User: The target is a thioesterase from Rhodobacterales, and the binder is an 87-residue minibinder. All structures and binding effects discussed here are computed predictions, and none has been measured.
Target sequence: MRQTQKTRSDYRAFSTLTTRWIDNDIYGHMNNAVHYQLFDTAVNGHLLEQGVLDLKLGKTVFLVVETGCQYFKELAFPDIITAGIKVSKLGTSSVTYAVGLFPGEESFAAAQGHFVHVNVNRRTRRPSELSSETIKYLNSLM
Starting binder sequence: MTPEEIVRKFALRAARENEAYPEVLEVEITDRPSPNRFAYRIHYIREDGSRASVAGTAAISPSGILDLEWTLEDGGRAGRRINLPLQ

This is the structural model for those sequences.
């Protein structure tokens, strides 16, 4: 189950992430769970920066239902990581992002995968349709 | 669904979503070292028609998070984290 390793040109938006001392185990290897956290931070941080996500006033929130990752090269503290993001699928209440992690000046992703959000009503947690404004922005990242 | 059925279902789905293999046959649970931890194999057909398999592990947390990991034939690693719907 192998996918073609992506480059920076495969993505539409970019953010910079830092790594932490505690991201490494005692052997200097980054735990797979940290990669999922990096994806989560990259996507949500980008949405906040763009005004798509409103933590205080939104009636809806995005829930993460799935994250997938394939690992090509180890990441570790103190790497500085560029996260590349694009939208690979856009539904009525769901969005799938493709994410790639690029340490330093590397052209090829050290890790890449997908990240699935479902928009839900904050109170009921039932799926809710994405707004037309959100869909317009997310389409620009396809 | 039982925990084994959950692991089998989602590991099979994850394997079939990957375009690297032409035909995924089944997921076999090979061990269950604890009630929430599983070992499994993904069985598939290569492009040349030969049968192959790769090993994986799964864990289901009390909060309903399913973690799947498996090795690839080239020695690489892949994983999936799925938030299961709780009843």
The first candidate carries G79W, in strand 5 of the binder. How does it compare with the starting design?

Model: The substitution is computed to be strongly unfavorable, so the starting design remains the incumbent. G79 has no side chain, and its backbone pairs with the backbone of the target's C69. W79 keeps that pairing and adds a hydrogen bond to the target's N32, while its ring spreads over target residues from N32, H35 and Y36 to Y71. Nearby, the binder's R80 loses its backbone hydrogen bond to the target's Y36 and its contact with the target's E66. A likely reason is crowding: so large a side chain appears to disturb its neighbors more than its own contacts repay.

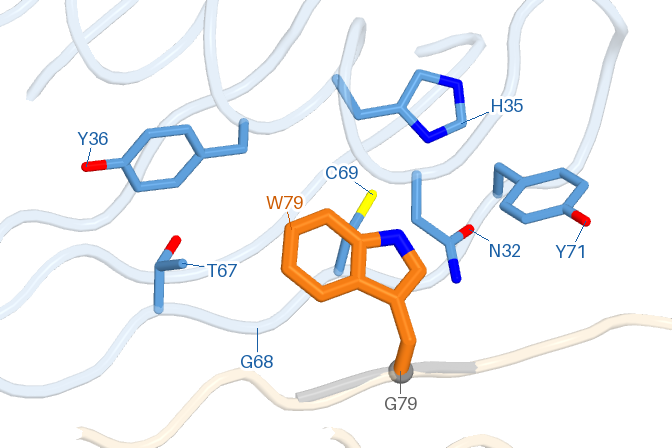
G79W, with the old side chain in gray, the new one in orange and target residues N32, H35, Y36, T67, G68, C69 and Y71 in blue. These views use one predicted model apiece and draw its polar contacts as dashes; the discussion ignores those that don't recur across predictions.

User: Next is E19P+G76L. Position 19 is in a loop after the first helix, and 76 is in strand 5. What happens?

Model: Predicted affinity increases, and both substitutions are carried forward in a new incumbent. Neither E19 nor G76 has a steady contact with the target beforehand. Afterwards, P19 and the neighboring A20 both form backbone hydrogen bonds with the target's M1, and L76 lies against the target's F72. The binder's L72 gives up its contact with the target's Q70. A greasy leucine beside an aromatic ring is a plausible source of gain, but the pair is tested together, so neither substitution can claim the credit.

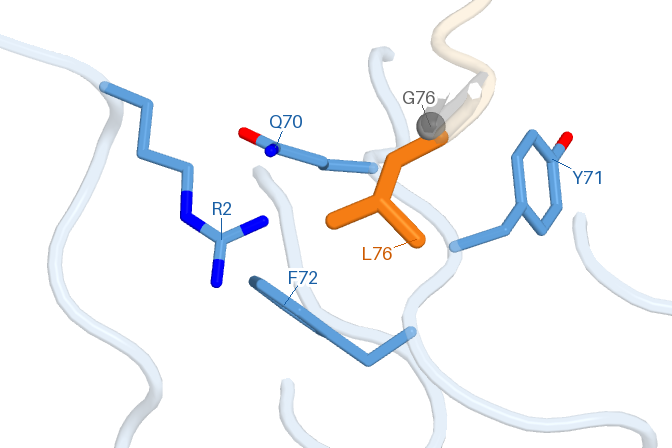
G76L, with target residues R2, Q70, Y71 and F72.

User: A20F+L76K changes the loop next to P19 and the newly placed leucine. Does this candidate beat the new incumbent?

Model: No, the predicted effect is negative, and the incumbent stays. A20 touches the target's M1 and R2 and shares a backbone hydrogen bond with M1. F20 keeps only the contact with R2. At 76, lysine merely grazes the target's Y71 and F72, where leucine sits firmly against F72. Lysine's charge probably suits that aromatic neighbor less well than a greasy side chain does, though the loss at position 20 may matter too.

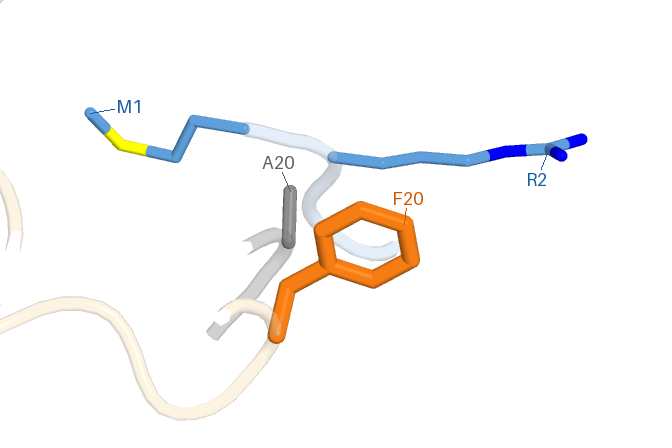
A20F, with target residues M1 and R2.

User: The next candidate is A78I+G79S, two neighbors in strand 5. What is the prediction?

Model: The pair is predicted to boost binding, and both substitutions join the incumbent. I78 makes only the same light contact with the target's C69, Q70 and Y71 that A78 made. S79 changes more: it keeps the backbone pairing with the target's C69, gains hydrogen bonds to the target's Y36 and Y71, and rests against Y71. Two other contacts disappear, the salt bridge from the binder's D74 to the target's R2 and the backbone hydrogen bond from R80 to Y36. Serine's small hydroxyl group may suit these polar neighbors, but the two substitutions are not separated.

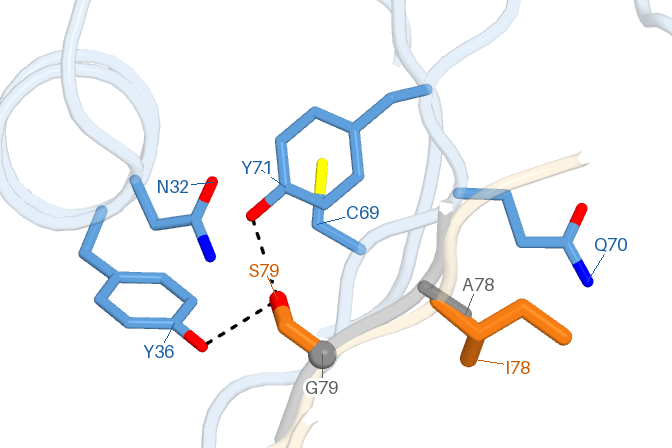
A78I and G79S, with target residues N32, Y36, C69, Q70 and Y71.

User: E69M+D74E alters strand 4 and the loop that follows it. Where does that leave binding?

Model: Predicted affinity decreases, so neither substitution is kept. E69 only skims the target's N32 in the incumbent, and M69 does the same. D74 lightly touches the target's M1, while E74 has no steady contact. These small differences do not really explain the drop, nor do they show which substitution causes it.

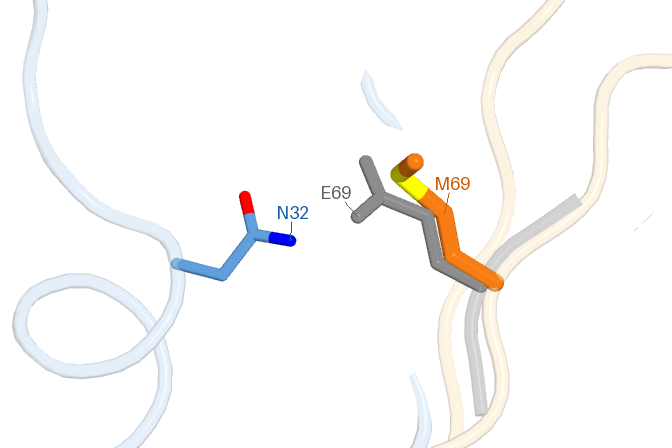
E69M, with target residue N32.

User: S50T is a single substitution in strand 3. Does it matter?

Model: It is predicted to leave binding about unchanged, and the incumbent stays. Neither S50 nor T50 has a steady contact with the target. The one recorded difference is elsewhere, where the binder's I78 now rests against the target's Q70. Serine and threonine are both small and carry a hydroxyl group, so a neutral result away from the interface is unsurprising.

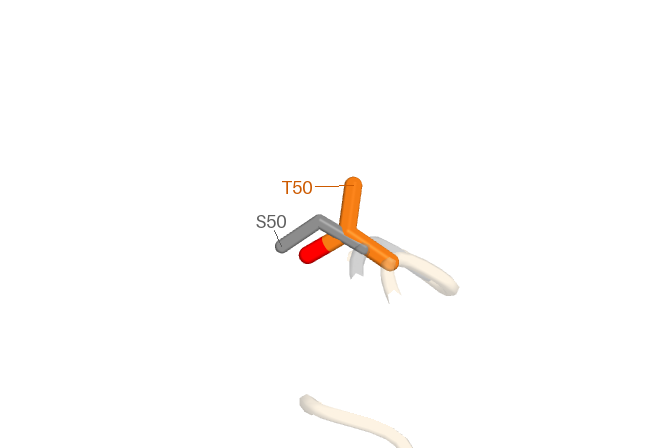
S50T, with no target residue close enough to be drawn.

User: P85L sits in the loop near the binder's C-terminal end. How does this one fare?

Model: It is computed to be favorable, and L85 is carried forward. As the only substitution, it accounts for the predicted gain, yet neither P85 nor L85 steadily touches the target. The changes are around it: the binder's L86 now reaches the target's L63, D74 regains its salt bridge with the target's R2, and R80 regains its backbone hydrogen bond to the target's Y36. N83 loses a side-chain hydrogen bond to the backbone of the target's V64. The benefit is perhaps indirect, with the loop settling differently once proline's rigid ring is gone.

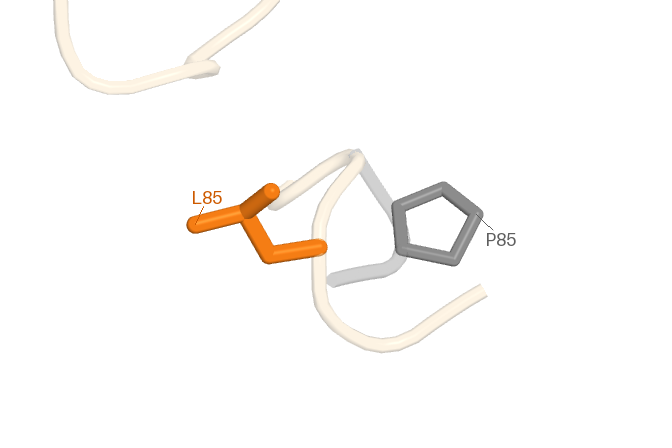
P85L, with no target residue close enough to be drawn.

User: P19K+L86M revisits the loop at 19 and changes the residue beside L85. Better or worse?

Model: Neither; the predicted effect is roughly nil, and the incumbent keeps its place. P19 grazes the target's M1, whereas K19 forms a backbone hydrogen bond with it. M86 still covers the target's L63 and V65 and also reaches V118. The binder's N18 and A20 gain hydrogen bonds as well, to the target's Q70 and M1 respectively. Methionine is greasy like leucine, which may be why the target's hydrophobic patch accepts it, but the extra contacts bring no predicted gain.

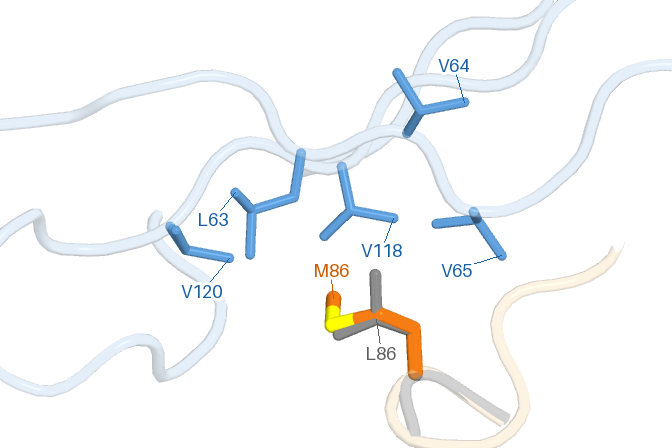
L86M, with target residues L63, V64, V65, V118 and V120.

User: E69V+L76K puts valine in strand 4 and lysine in strand 5. What is the outcome?

Model: The candidate is predicted to diminish binding, and it is set aside. V69 brushes the target's N32 just as E69 does. K76 still lies against the target's F72, but the salt bridge between the binder's D74 and the target's R2 is lost. New contacts from A20 to M1 and from L72 to Q3 on the target do not make up for it. Swapping a greasy side chain for a charged one beside F72 is a plausible cost, though E69V may share the blame.

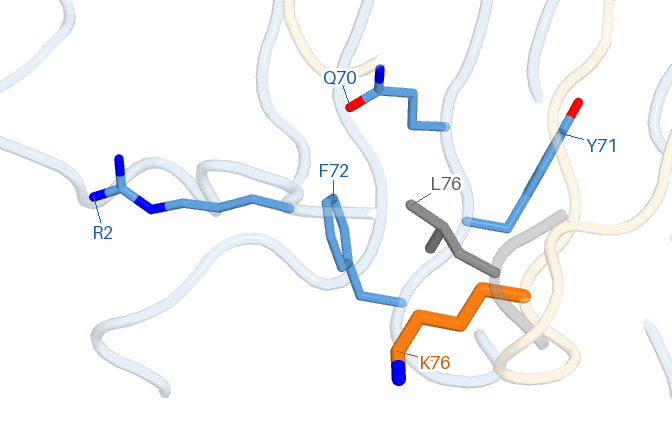
L76K, with target residues R2, Q70, Y71 and F72.

User: R13M+L86F changes helix 1 and the C-terminal loop. Does it help?

Model: It does not: predicted affinity decreases, and the incumbent stands. R13 forms a salt bridge with the target's E66, and M13 has no steady contact at all. F86 touches the same target residues as L86, namely L63 and V65. The lost charge pairing is the clearest difference, since methionine cannot replace it, but the effect of F86 is not isolated.

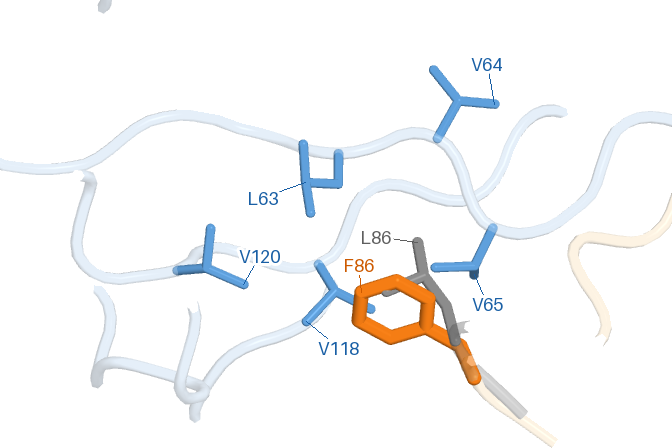
L86F, with target residues L63, V64, V65, V118 and V120.

User: E17L+I78M is next, with 17 in helix 1 and 78 in strand 5. What do the predictions say?

Model: They show no real change, so the incumbent is retained. E17 sits near the target's E66, a negative charge facing another. L17 removes that clash but gains no steady contact. M78 settles against the target's Q70, where I78 makes only glancing contacts. The binder's A20 and R80 also gain contacts, with the target's M1 and E66. Relieving like charges ought to help a little, but any benefit here is too small to show or is offset.

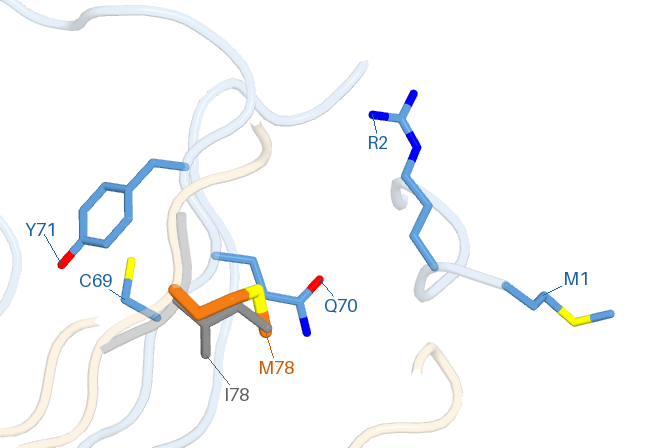
I78M, with target residues M1, R2, C69, Q70 and Y71.

User: I78H+I82V keeps the focus on strand 5. Is it an advance?

Model: The pair is predicted to be about neutral, and neither substitution is adopted. H78 rests against the target's Q70, V82 keeps I82's contact with the target's E66, and R80 also lies against E66. Valine is only slightly smaller than isoleucine, so its similar behavior is reasonable. Position 78 seems tolerant, having now taken methionine and histidine without a clear predicted effect.

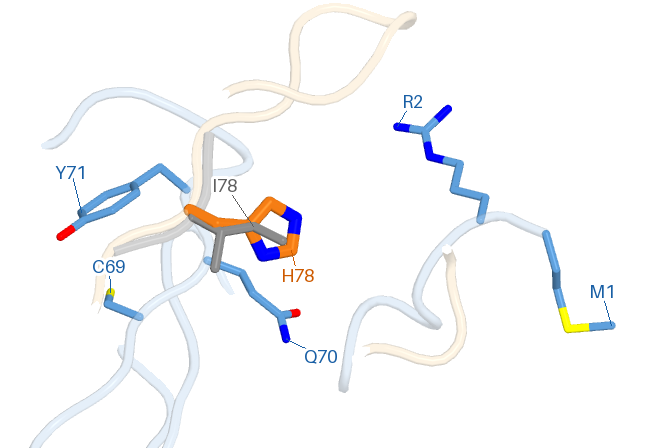
I78H, with target residues M1, R2, C69, Q70 and Y71.

User: W70V replaces a large aromatic residue in strand 4. What does that do?

Model: Predicted affinity hardly moves, and W70 remains in the incumbent. Despite its size, W70 only skims the target's M1, and V70 has no steady contact. The binder's R80 gains a contact with the target's E66. With so little resting on the tryptophan, its removal probably costs little.

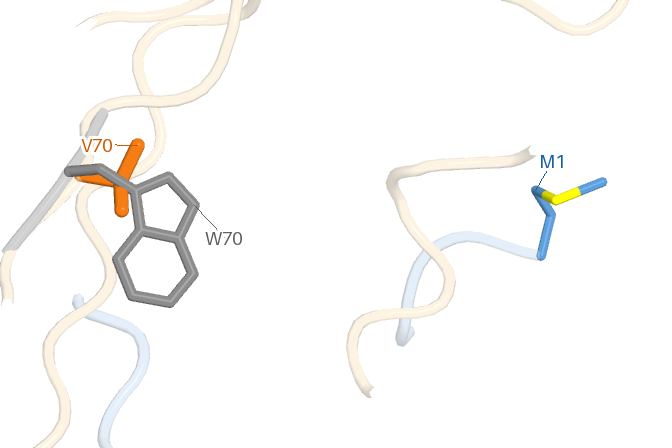
W70V, with target residue M1.

User: R80D+I82Y reverses a charge in strand 5 and adds an aromatic ring two residues on. How does it score against the incumbent?

Model: It is computed to be heavily unfavorable, and the incumbent stays. R80 forms a salt bridge with the target's E66, a backbone hydrogen bond to Y36, and contacts with G68 and H114. D80 keeps only light touches. Y82 still rests against E66, and new contacts from the binder's A20, R81 and Q87 do not rescue the candidate. The likely reason is charge: aspartate would repel E66 where arginine attracts it. I82Y could still contribute.

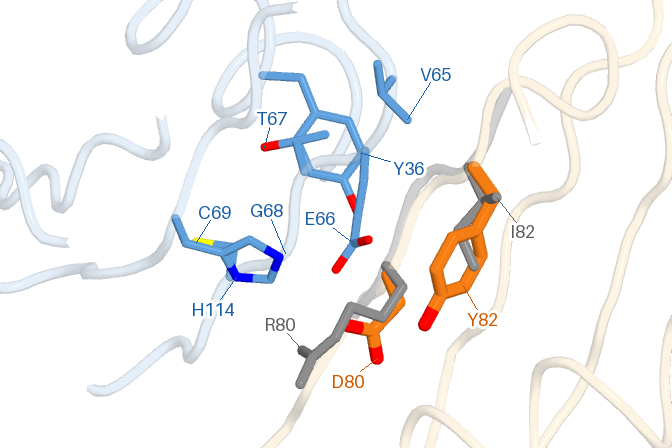
R80D and I82Y, with target residues Y36, V65, E66, T67, G68, C69 and H114.

User: E17R+R81K places a positive charge in helix 1 and exchanges one positive residue for another in strand 5. What follows?

Model: The predicted effect is negative, and both substitutions are dropped. R17 grazes the target's E66, replacing a like charge with an opposite one. K81 keeps both of R81's interactions, the contact with the target's Y36 and the backbone pairing with T67. On paper this looks harmless or even helpful, so the contacts do not explain the loss.

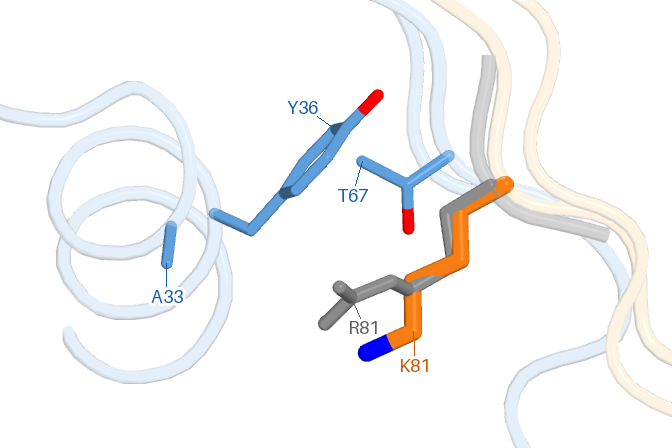
R81K, with target residues A33, Y36 and T67.

User: R13Q+S79A tests helix 1 and strand 5 together. Which way does it go?

Model: Predicted affinity goes down, and the incumbent is unchanged. Q13 has no steady contact, so the salt bridge from R13 to the target's E66 is gone. A79 keeps the backbone pairing with the target's C69 and the contact with Y71, but loses serine's hydrogen bonds to Y36 and Y71. Neutral glutamine and hydroxyl-free alanine cannot replace what is lost, though the share owed to each is unknown.

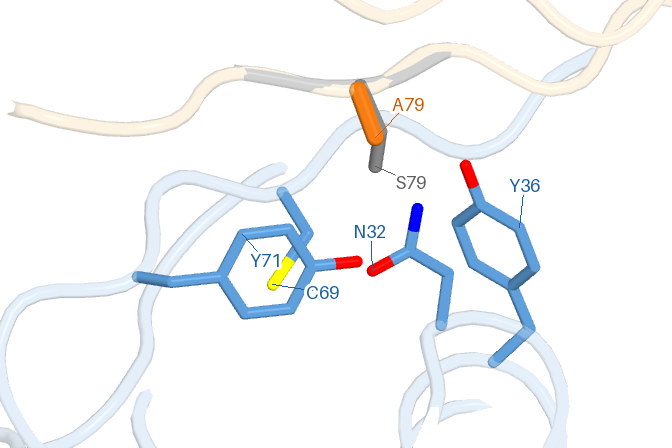
S79A, with target residues N32, Y36, C69 and Y71.

User: E17Y returns to helix 1 as a single substitution. Does an aromatic residue do better there?

Model: It is predicted to do about as well as E17, so the incumbent stays. Y17 leaves the neighborhood of the target's E66 and lies against H114 instead. Losing a like charge and gaining an aromatic contact sounds attractive, yet no clear benefit is predicted. This spot may simply carry little of the binding.

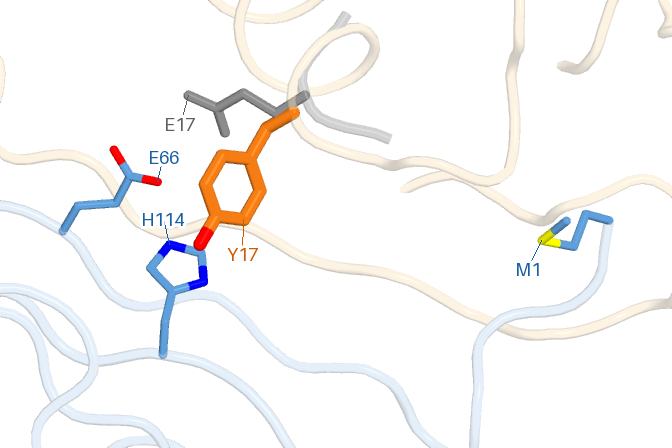
E17Y, with target residues M1, E66 and H114.

User: N18D+L76I changes the loop after helix 1 and the residue facing F72. What is the result?

Model: The result is a predicted tie, and the incumbent is kept. N18 rests against the target's M1, whereas D18 only brushes Q3. I76 holds the same contact with the target's F72 as L76. Isoleucine matches leucine in size and greasiness, which fits the neutral outcome.

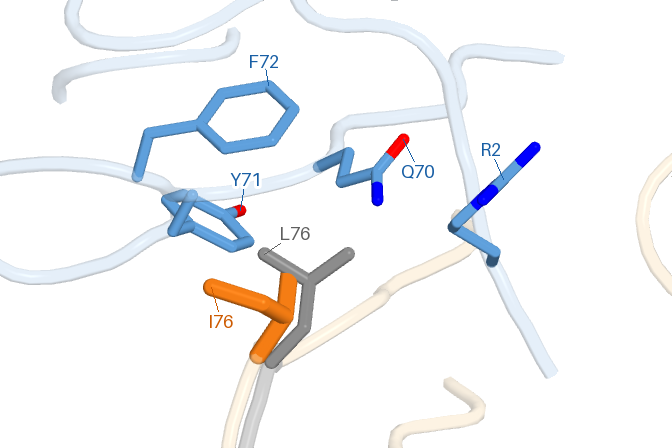
L76I, with target residues R2, Q70, Y71 and F72.

User: L72I+L76A reshapes strand 4 and trims the residue at 76. How does it compare?

Model: It is predicted to weaken binding, and neither substitution is kept. L72 lies against the target's R2, while I72 only grazes Q70. A76 loses the target's F72 and lightly touches Q70 and Y71. The salt bridge between the binder's D74 and the target's R2 also goes. Alanine is probably too small to cover F72, although L72I may add to the loss.

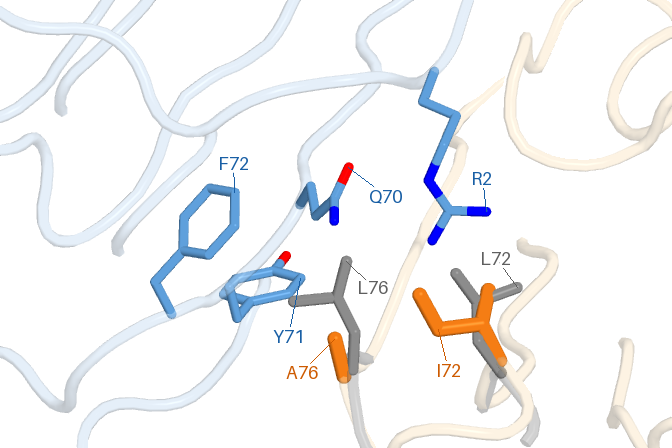
L72I and L76A, with target residues R2, Q70, Y71 and F72.

User: No candidates remain. Which design is the overall best, and what does this target want from a binder?

Model: The best is the incumbent carrying E19P+G76L+A78I+G79S+P85L, whose predicted affinity is far better than the starting design's.
Final binder sequence: MTPEEIVRKFALRAARENPAYPEVLEVEITDRPSPNRFAYRIHYIREDGSRASVAGTAAISPSGILDLEWTLEDGLRISRRINLLLQ

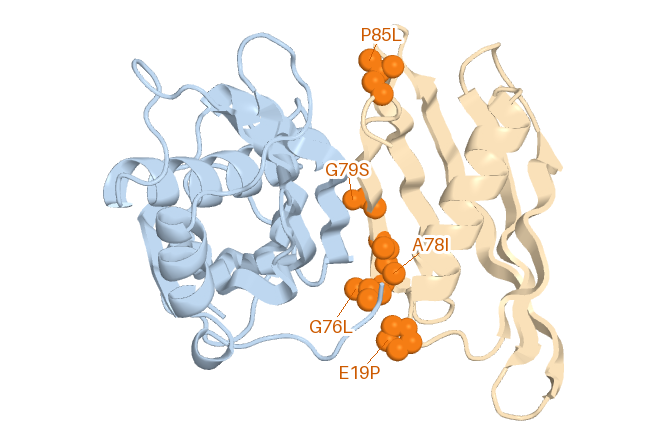
The whole final complex, with the target in pale blue, the binder in pale orange and the side chains that differ from the start as orange spheres.

User: Which positions carry the interface, what does each need, and what should be avoided?

Model: Strand 5 of the binder is the core. Backbone pairing links R77, S79, R81 and N83 to the target's Y71, C69, T67 and V65, so the predictions favor side chains that leave this pairing undisturbed. At 79, they favor small, polar serine; tryptophan is strongly disfavored, and alanine appears in a losing pair.

Around the target's E66, they favor positive charge at 13 and 80. Both candidates that lose R13 fare worse, and the one with aspartate at 80 fares much worse, though always alongside a second substitution. Position 17 is different: leucine and tyrosine are about neutral, and arginine appears in a losing pair, so adding positive charge everywhere near E66 is not supported.

Facing the target's F72, position 76 favors a greasy side chain of leucine's size. Isoleucine is tolerated, while lysine and alanine occur only in losing pairs. At 86, leucine or methionine suits the target's L63 and V65; phenylalanine remains in doubt because it is tested alongside the loss of R13. Leucine at 85 helps by itself, without touching the target.

Positions 50, 70 and 78 look permissive. Changes at 69, 72 and 74 appear only in losing pairs, so keeping E69, L72 and D74 is the cautious choice. Above all, the predictions advise against judging a substitution by added contacts alone: G79W gains many and still fares far worse.